# Antibody variants against arsenate reductase

The target was bacterial arsenate reductase: MIQIFGGRKCRATQRALRFFKDRGIEVQFRDIEIKPPSPGELDDIARSAGGFPALLDDDSPAARARGLAHLVYDAREELLRDAGLLRTPLVRPGKGQAAVGMDEKAWKLFADASKG

The starting antibody Fv, with VH and VL each numbered sequentially: VH: QVQLQESGPGLVKPSQTLSLTCSFSGFSLSEKFVAVGWIRQPSGKGLEWLAHILPSDKKYYNPSLKSRLTISKDTSKNQVSLKITSVTAADTAVYFCARFSLPEYYFDSWGQGTLVTVSS VL: DIQMTQSTSSLSASVGDRVTITCRASQSDELIVNWYQQKPGKAVKLLIYWADQLQSGVPSRFSGSGSGTDYTLTISSLQQEDFATYFCQQASYKPYTFGQGTKLEIK

Predicted starting complex, target first:
């Protein structure tokens, strides 16, 4: 089972969901507006991505509303406060592994490992 | 090449305000992804995080001490200051400033510390 | 607040020994856990971050492990310069908290 965090209107999230469904891989979808990553989940994903800034989407509507591209901020604090800032999808096959955003190369690796 | 140095009064009387300054080099608080913070160590005891400040002037305080703490910065001088009001003997400690990495959430460069004693 | 407990306040060991220092968190959630070295008269030094990542410039004899509530710092072959006090620290929840420290004494 592969965990996917994202938004139902996010095109990259929709593509990730289709990618794994087409390959017969079970997906747990987490709508970030309803059930965002827990602090532990977020920290684990950030560790896989090399730090919290990689998880934040400067082009998101939430980030644009706040002008984050023009500020210095604490990415972890902002992401914990507003999951709308996440760079979606977050594709997570298990603890210690994650792909951030549109990354079909990583999705293929996760799909191949899932089938054995 | 990153260096931080604390300076303080050495001795402070009870009920007064303790003022500390951190001077640093090899980085600037105009840079992304760093903050400067304060940690203290009472004699024979562990380390206690007090506060840190971002280039954006965003400030974070230990909740147990928040009413007595003020952190500030002077970016052009590469300085960060801490004030602690209404001090008691419990505030006697070695005070450290340190650089906090916002992407990784650790203190990666520390000063050598300065002892402050609160005594009548 | 999350308490970080280092149950051993002092350890004695010889040069060449494998030494393990432990740290227990008061909550079982996954935490950002860092390890620091403090020597008298010297600046505190970051050794390990995110439980098991070795900081740049730190000798490879240092390693970290753990998850949930239990975390360890290991020195695989103790050297004379490793005489110091070692602290664990969590950075997941404010206030950030440190263990009480484990003083490593070399016989």
């Amino acid at each position: 089972m592969i965990q996917i965090f994202g938004g139902r209107k996010c095109r990259a999230t929709q593509r990730a969901l289709r990618f794994f469904k087409d390959r017969g891989i079970e997906v747990q979808f987490r709508d970030i507006e309803i059930k965002p990553p827990s602090p532990g989940e977020l920290d684990d994903i950030a560790r896989s991505a090399g730090g919290f800034p990689a998880l934040l989407d400067d082009d998101s509507p939430a980030a644009r509303a706040r002008g984050l591209a023009h500020l210095v901020y604490d990415a972890r604090e902002e992401l914990l406060r507003d999951a709308g800032l996440l760079r979606t999808p977050l594709v997570r096959p298990g603890k210690g592994q994650a792909a951030v955003g549109m990354d079909e190369k990583a999705w293929k690796l996760f799909a191949d490992a899932s089938k054995g | 090449q990153v260096q931080l140095q604390e300076s303080g009064p050495g001795l402070v009387k009870p009920s007064q305000t303790l003022s500390l300054t951190c001077s640093f080099s090899g980085f600037s608080l105009s840079e992304k992804f760093v903050a400067v913070g304060w940690i203290r160590q009472p004699s024979g005891k562990g380390l206690e995080w007090l506060a840190h400040i971002l280039p954006s002037d965003k400030k974070y305080y230990n909740p147990s001490l928040k009413s007595r703490l003020t952190i500030s910065k002077d970016t052009s001088k590469n300085q960060v200051s801490l004030k602690i009001t209404s001090v008691t003997a419990a505030d006697t400690a070695v005070y450290f400033c340190a650089r906090f990495s916002l992407p990784e959430y650790y203190f990666d460069s520390w000063g050598q510390g300065t002892l402050v004693t609160v005594s009548s | 607040d999350i308490q970080m407990t280092q149950s051993t306040s002092s350890l004695s060991a010889s040069v060449g020994d494998r030494v393990t220092i432990t740290c227990r968190a008061s909550q079982s959630d996954e935490l950002i856990v860092n390890w620091y070295q403090q020597k008298p008269g010297k600046a505190v030094k970051l050794l390990i971050y995110w439980a098991d990542q070795l900081q740049s410039g730190v000798p490879s004899r240092f390693s970290g492990s753990g998850s949930g509530t239990d975390y360890t710092l290991t020195i695989s072959s103790l050297q004379q310069e490793d005489f110091a006090t070692y602290f664990c620290q969590q950075a997941s929840y404010k206030p950030y908290t440190f263990g009480q420290g484990t003083k490593l004494e070399i016989k």

All structures and outcomes below were computed, and none was confirmed by experiment.

## Round 1: VL tryptophan 50 to lysine, VL lysine 94 to glycine

This pair was a poorer predicted binder than the start. VL Trp50 had rested against target Ala46 and Arg47, and VL Lys94 had formed a salt bridge with target Glu77. Losing either the aromatic surface or the charge pair may have mattered, but the variant could not be placed reliably.

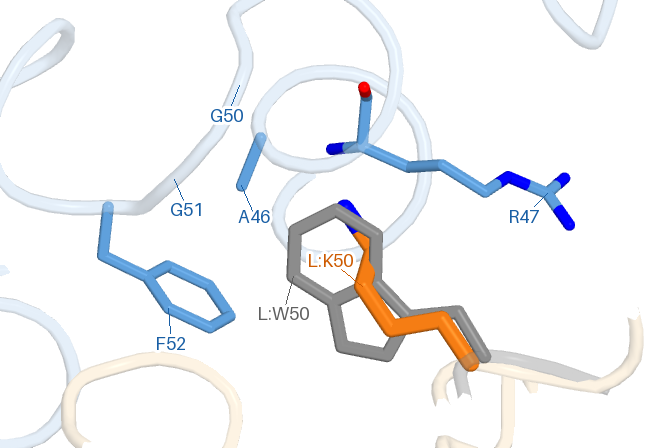
VL tryptophan 50 to lysine is overlaid on the earlier pose, old side chain gray and new orange, with target residues including Ala46 and Arg47 in blue. Dashes in these pictures mark polar contacts in a single prediction; the description keeps to bonds found in a majority of the models.

## Round 2: VH tyrosine 105 to phenylalanine, VL lysine 94 to glutamine

Computed binding went down sharply from the start. VH Tyr105 had packed against target Phe52, Asp74 and Arg76, and hydrogen-bonded to Asp74. Phenylalanine lacks the hydroxyl, and glutamine lacks the charge that paired with target Glu77. Both were plausible costs, though the variant's geometry was uncertain.

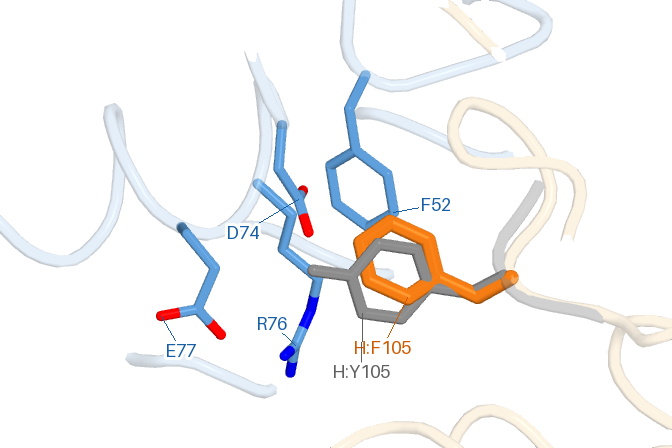
VH tyrosine 105 to phenylalanine is overlaid on the earlier pose near target Phe52, Asp74 and Arg76.

## Round 3: VH leucine 54 to glutamine, VH tyrosine 105 to glycine

The variant scored below the start. VH Leu54, which had lain against target Tyr73 and Asp74, became polar, while VH 105 lost its whole side chain. Reduced packing was a likely cause, but no dependable structure emerged.

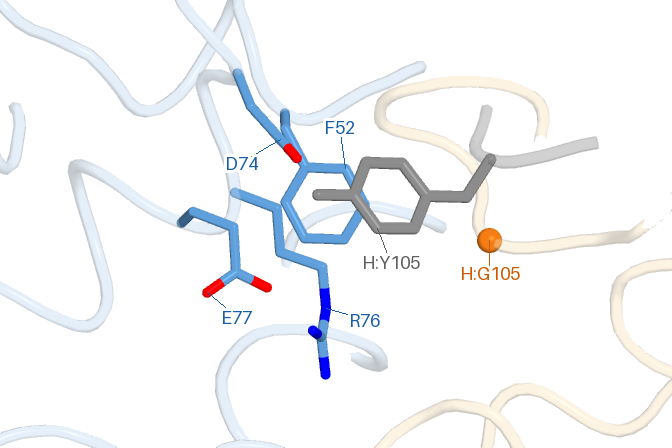
VH tyrosine 105 to glycine appears with target Phe52, Asp74 and Arg76.

## Round 4: VH proline 55 to glycine

This swap was predicted to boost binding greatly and gave the best design so far. Proline had packed against target Val72, which glycine only grazed. Since glycine offered less surface, the benefit may have come from backbone freedom, letting CDR-H2 settle in a way that proline's rigid ring prevented.

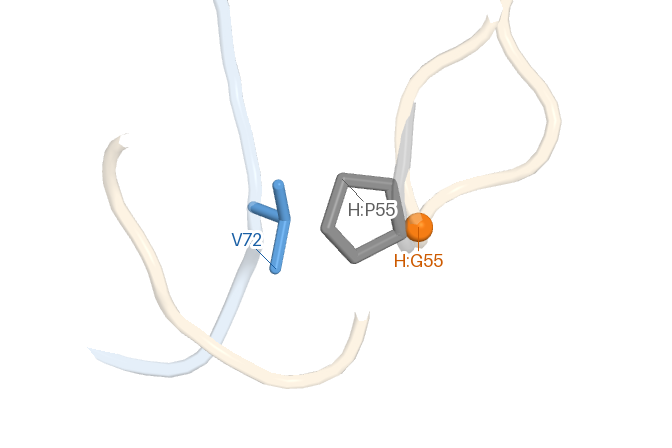
VH proline 55 to glycine appears beside target Val72.

## Round 5: VH lysine 58 to arginine, VH tyrosine 105 to leucine

Against the round 4 design, these swaps were computed to be unfavorable. VH Arg58 gained salt bridges to target Glu77 and Glu78 but, like lysine, sat near the positive target Arg81. VH Leu105 kept the packing against target Phe52 and Arg76 while losing both packing and hydrogen bond at Asp74.

Elsewhere, VH Leu54 lost touch with target Asp74, and VL Lys94 moved its salt bridge from target Glu77 to Asp74. The disturbance around that aspartate may have outweighed the new charge pairs.

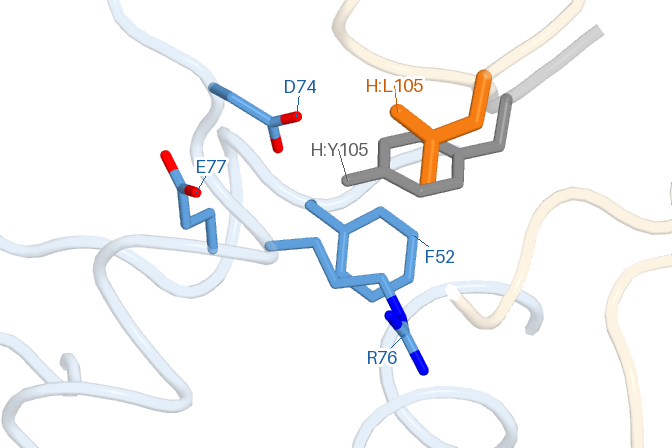
VH tyrosine 105 to leucine is shown with target Phe52, Asp74 and Arg76.

## Round 6: VH serine 56 to asparagine

Computed binding was essentially unchanged, and serine stayed. Both small polar residues leaned on target Val72 and hydrogen-bonded to its backbone, so they apparently filled the same role. An added contact between VH Lys32 and target Leu71 brought no clear benefit.

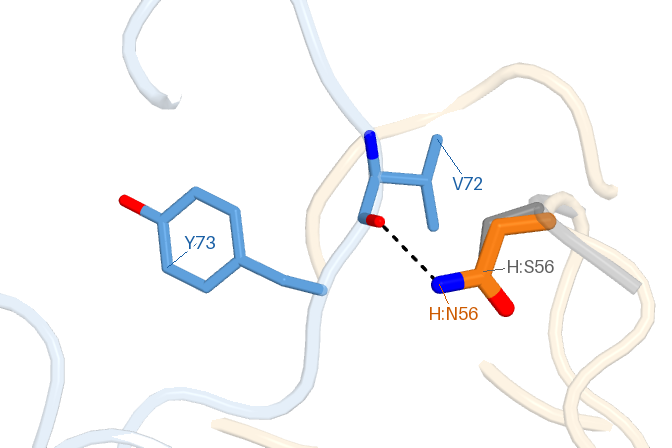
VH serine 56 to asparagine appears with target Val72 and Tyr73.

## Round 7: VH lysine 32 to tryptophan, VH glycine 55 to phenylalanine

This variant scored far below the best design so far. VH Lys32 had hydrogen-bonded to the backbone of target Ala69 and lain against Tyr73, while VH Gly55 had skimmed target Val72. Two bulky rings may have crowded this region, although their placement was uncertain.

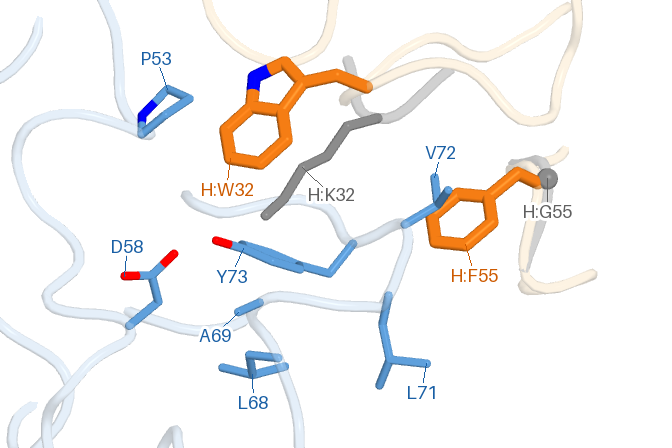
VH lysine 32 to tryptophan and glycine 55 to phenylalanine are overlaid on the earlier pose near target Ala69, Val72 and Tyr73.

## Round 8: VL glutamate 30 to aspartate, VL serine 92 to methionine

Together these were predicted to diminish binding greatly. VL Glu30 had paired with target Lys95, and the backbone of VL Ser92 had hydrogen-bonded to target Arg76. Aspartate has a shorter reach and methionine needs more room, but without a trustworthy structure both explanations remained guesses.

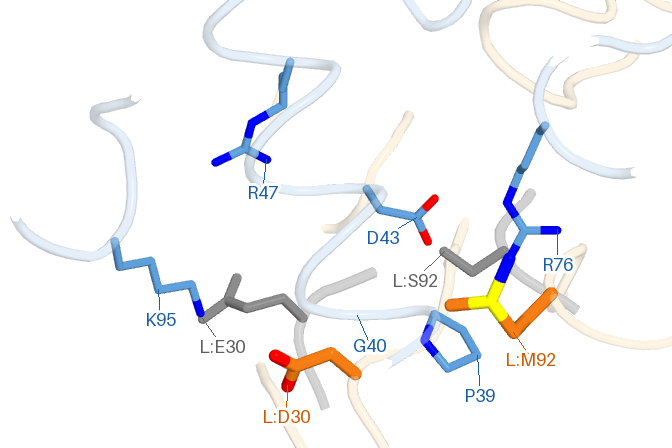
VL glutamate 30 to aspartate and serine 92 to methionine appear with target Asp43, Arg76 and Lys95.

## Round 9: VH lysine 32 to alanine

Computed binding went down. Alanine lost the hydrogen bond to the target Ala69 backbone and only brushed Val72 and Tyr73, suggesting that lysine's length and amino group were useful. VL Glu30 also met target Gly40 and approached the like-charged Asp44.

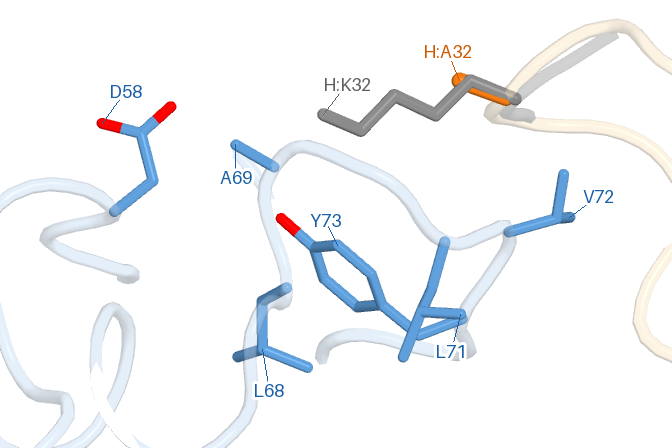
VH lysine 32 to alanine is shown near target Ala69, Val72 and Tyr73.

## Round 10: VH leucine 54 to arginine

The result was a much poorer predicted binder. In the best design so far, leucine nestled against target Val72, Tyr73 and Asp74. Arginine yielded no reliable arrangement; a long, charged side chain probably suited this partly hydrophobic patch badly, despite the nearby acid.

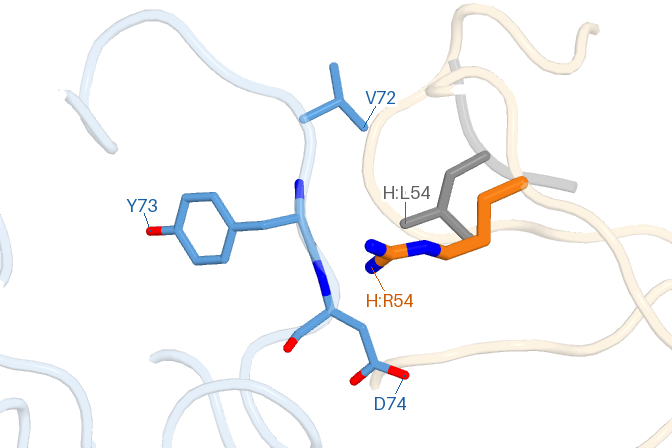
VH leucine 54 to arginine appears with target Val72, Tyr73 and Asp74.

## Round 11: VH leucine 29 to isoleucine, VL serine 92 to aspartate

The pair was computed to be strongly unfavorable. VH 29 lost its marginal contact with target Val72. VL Asp92 kept the backbone hydrogen bond to target Arg76 but put a negative charge beside Asp43, while VL Glu30 touched target Gly40 and neared Asp44. Repulsion was a plausible cause, though neither swap was tested alone.

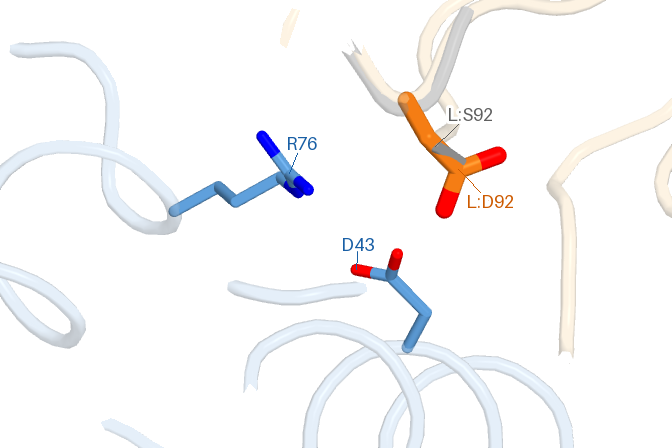
VL serine 92 to aspartate is shown with target Asp43 and Arg76.

## Round 12: VH glycine 55 to arginine

This swap was predicted to diminish binding. Where glycine had grazed target Val72, arginine packed against Tyr73, as VH Phe33 and Ser56 now did too. However, VH Ser56 lost its hydrogen bond and packing with target Val72, and VH Leu54 left target Asp74. The larger residue seemed to unsettle its neighbors.

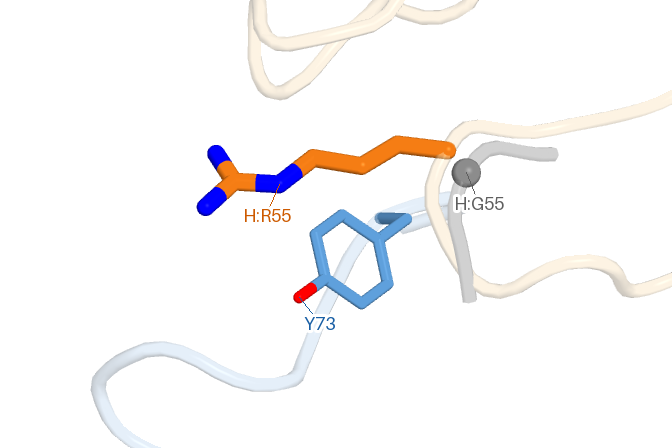
VH glycine 55 to arginine appears beside target Tyr73.

## Round 13: VH tyrosine 60 to serine, VL tyrosine 96 to phenylalanine

This variant scored above the round 4 design and became the best design so far. VH Tyr60 had packed against target Glu77, which serine hardly reached, and neither residue at VL 96 contacted the target consistently. The contacts did not explain the gain.

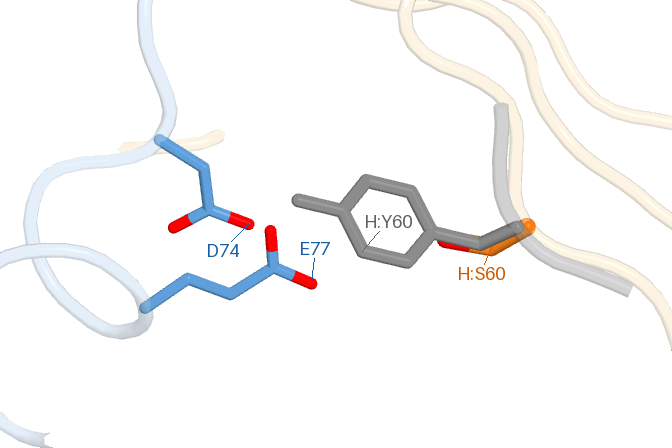
VH tyrosine 60 to serine is shown near target Asp74 and Glu77.

## Round 14: VH proline 103 to tryptophan, VH glutamate 104 to histidine

Computed binding went up from round 13, and both swaps were kept. VH Trp103 preserved proline's backbone hydrogen bond with target Phe52 and packing against Pro53, and also covered Gly51. VH His104 settled against target Gly50, which glutamate had only brushed. VL Trp50 shifted from those glycines to target Phe52, and VH Phe33 gained contact with target Tyr73.

Glycines leave backbone exposed for flat rings to cover, which may explain the pair's benefit.

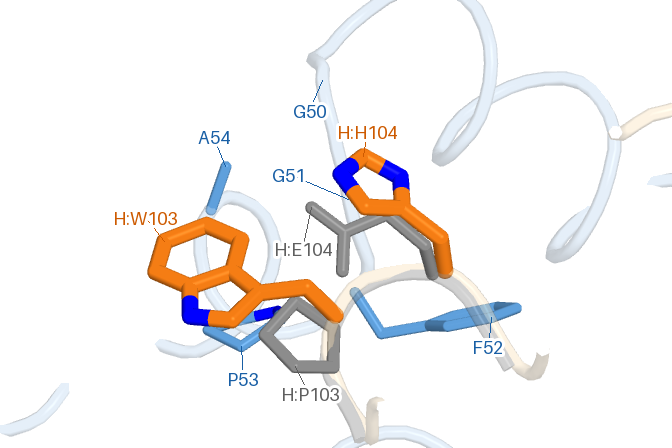
VH proline 103 to tryptophan and glutamate 104 to histidine appear with target Gly50 through Ala54.

## What the predictions favored

The round 14 design was the best overall, a far better predicted binder than the start. It carried VH Gly55, Ser60, Trp103 and His104, plus VL Phe96, and its interface was modelled with confidence.

Its sequence: VH: QVQLQESGPGLVKPSQTLSLTCSFSGFSLSEKFVAVGWIRQPSGKGLEWLAHILGSDKKSYNPSLKSRLTISKDTSKNQVSLKITSVTAADTAVYFCARFSLWHYYFDSWGQGTLVTVSS VL: DIQMTQSTSSLSASVGDRVTITCRASQSDELIVNWYQQKPGKAVKLLIYWADQLQSGVPSRFSGSGSGTDYTLTISSLQQEDFATYFCQQASYKPFTFGQGTKLEIK

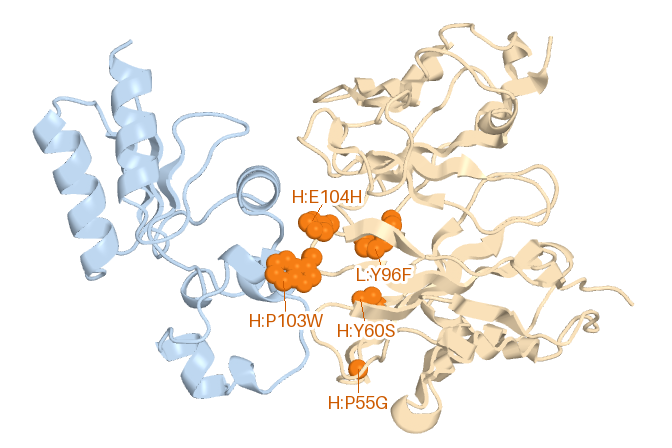
The final complex shows the target in pale blue, the binder in pale orange and the changed side chains as orange spheres.

Along target Ala69 to Asp74, the predictions favored a long hydrogen-bond donor at VH 32, hydrophobic leucine at VH 54, glycine at VH 55 and either serine or asparagine at VH 56. Single swaps supported each preference.

Paired swaps gave less specific support for rings at VH 103 and 104 over target Gly50 to Pro53, tyrosine at VH 105 beside target Asp74, tryptophan at VL 50 against target Ala46 and Arg47, and VH Ser60 together with VL Phe96. The modelled interface also matched acids at VL 30 and 52 to target Lys95 and Arg47, respectively, and lysines at VH 58 and VL 94 to target Glu77.

The predictions argued against proline or bulk at VH 55, arginine at VH 54 and trimming VH Lys32. More tentatively, they disfavored replacing VH Tyr105 or placing an acid at VL 92 beside target Asp43.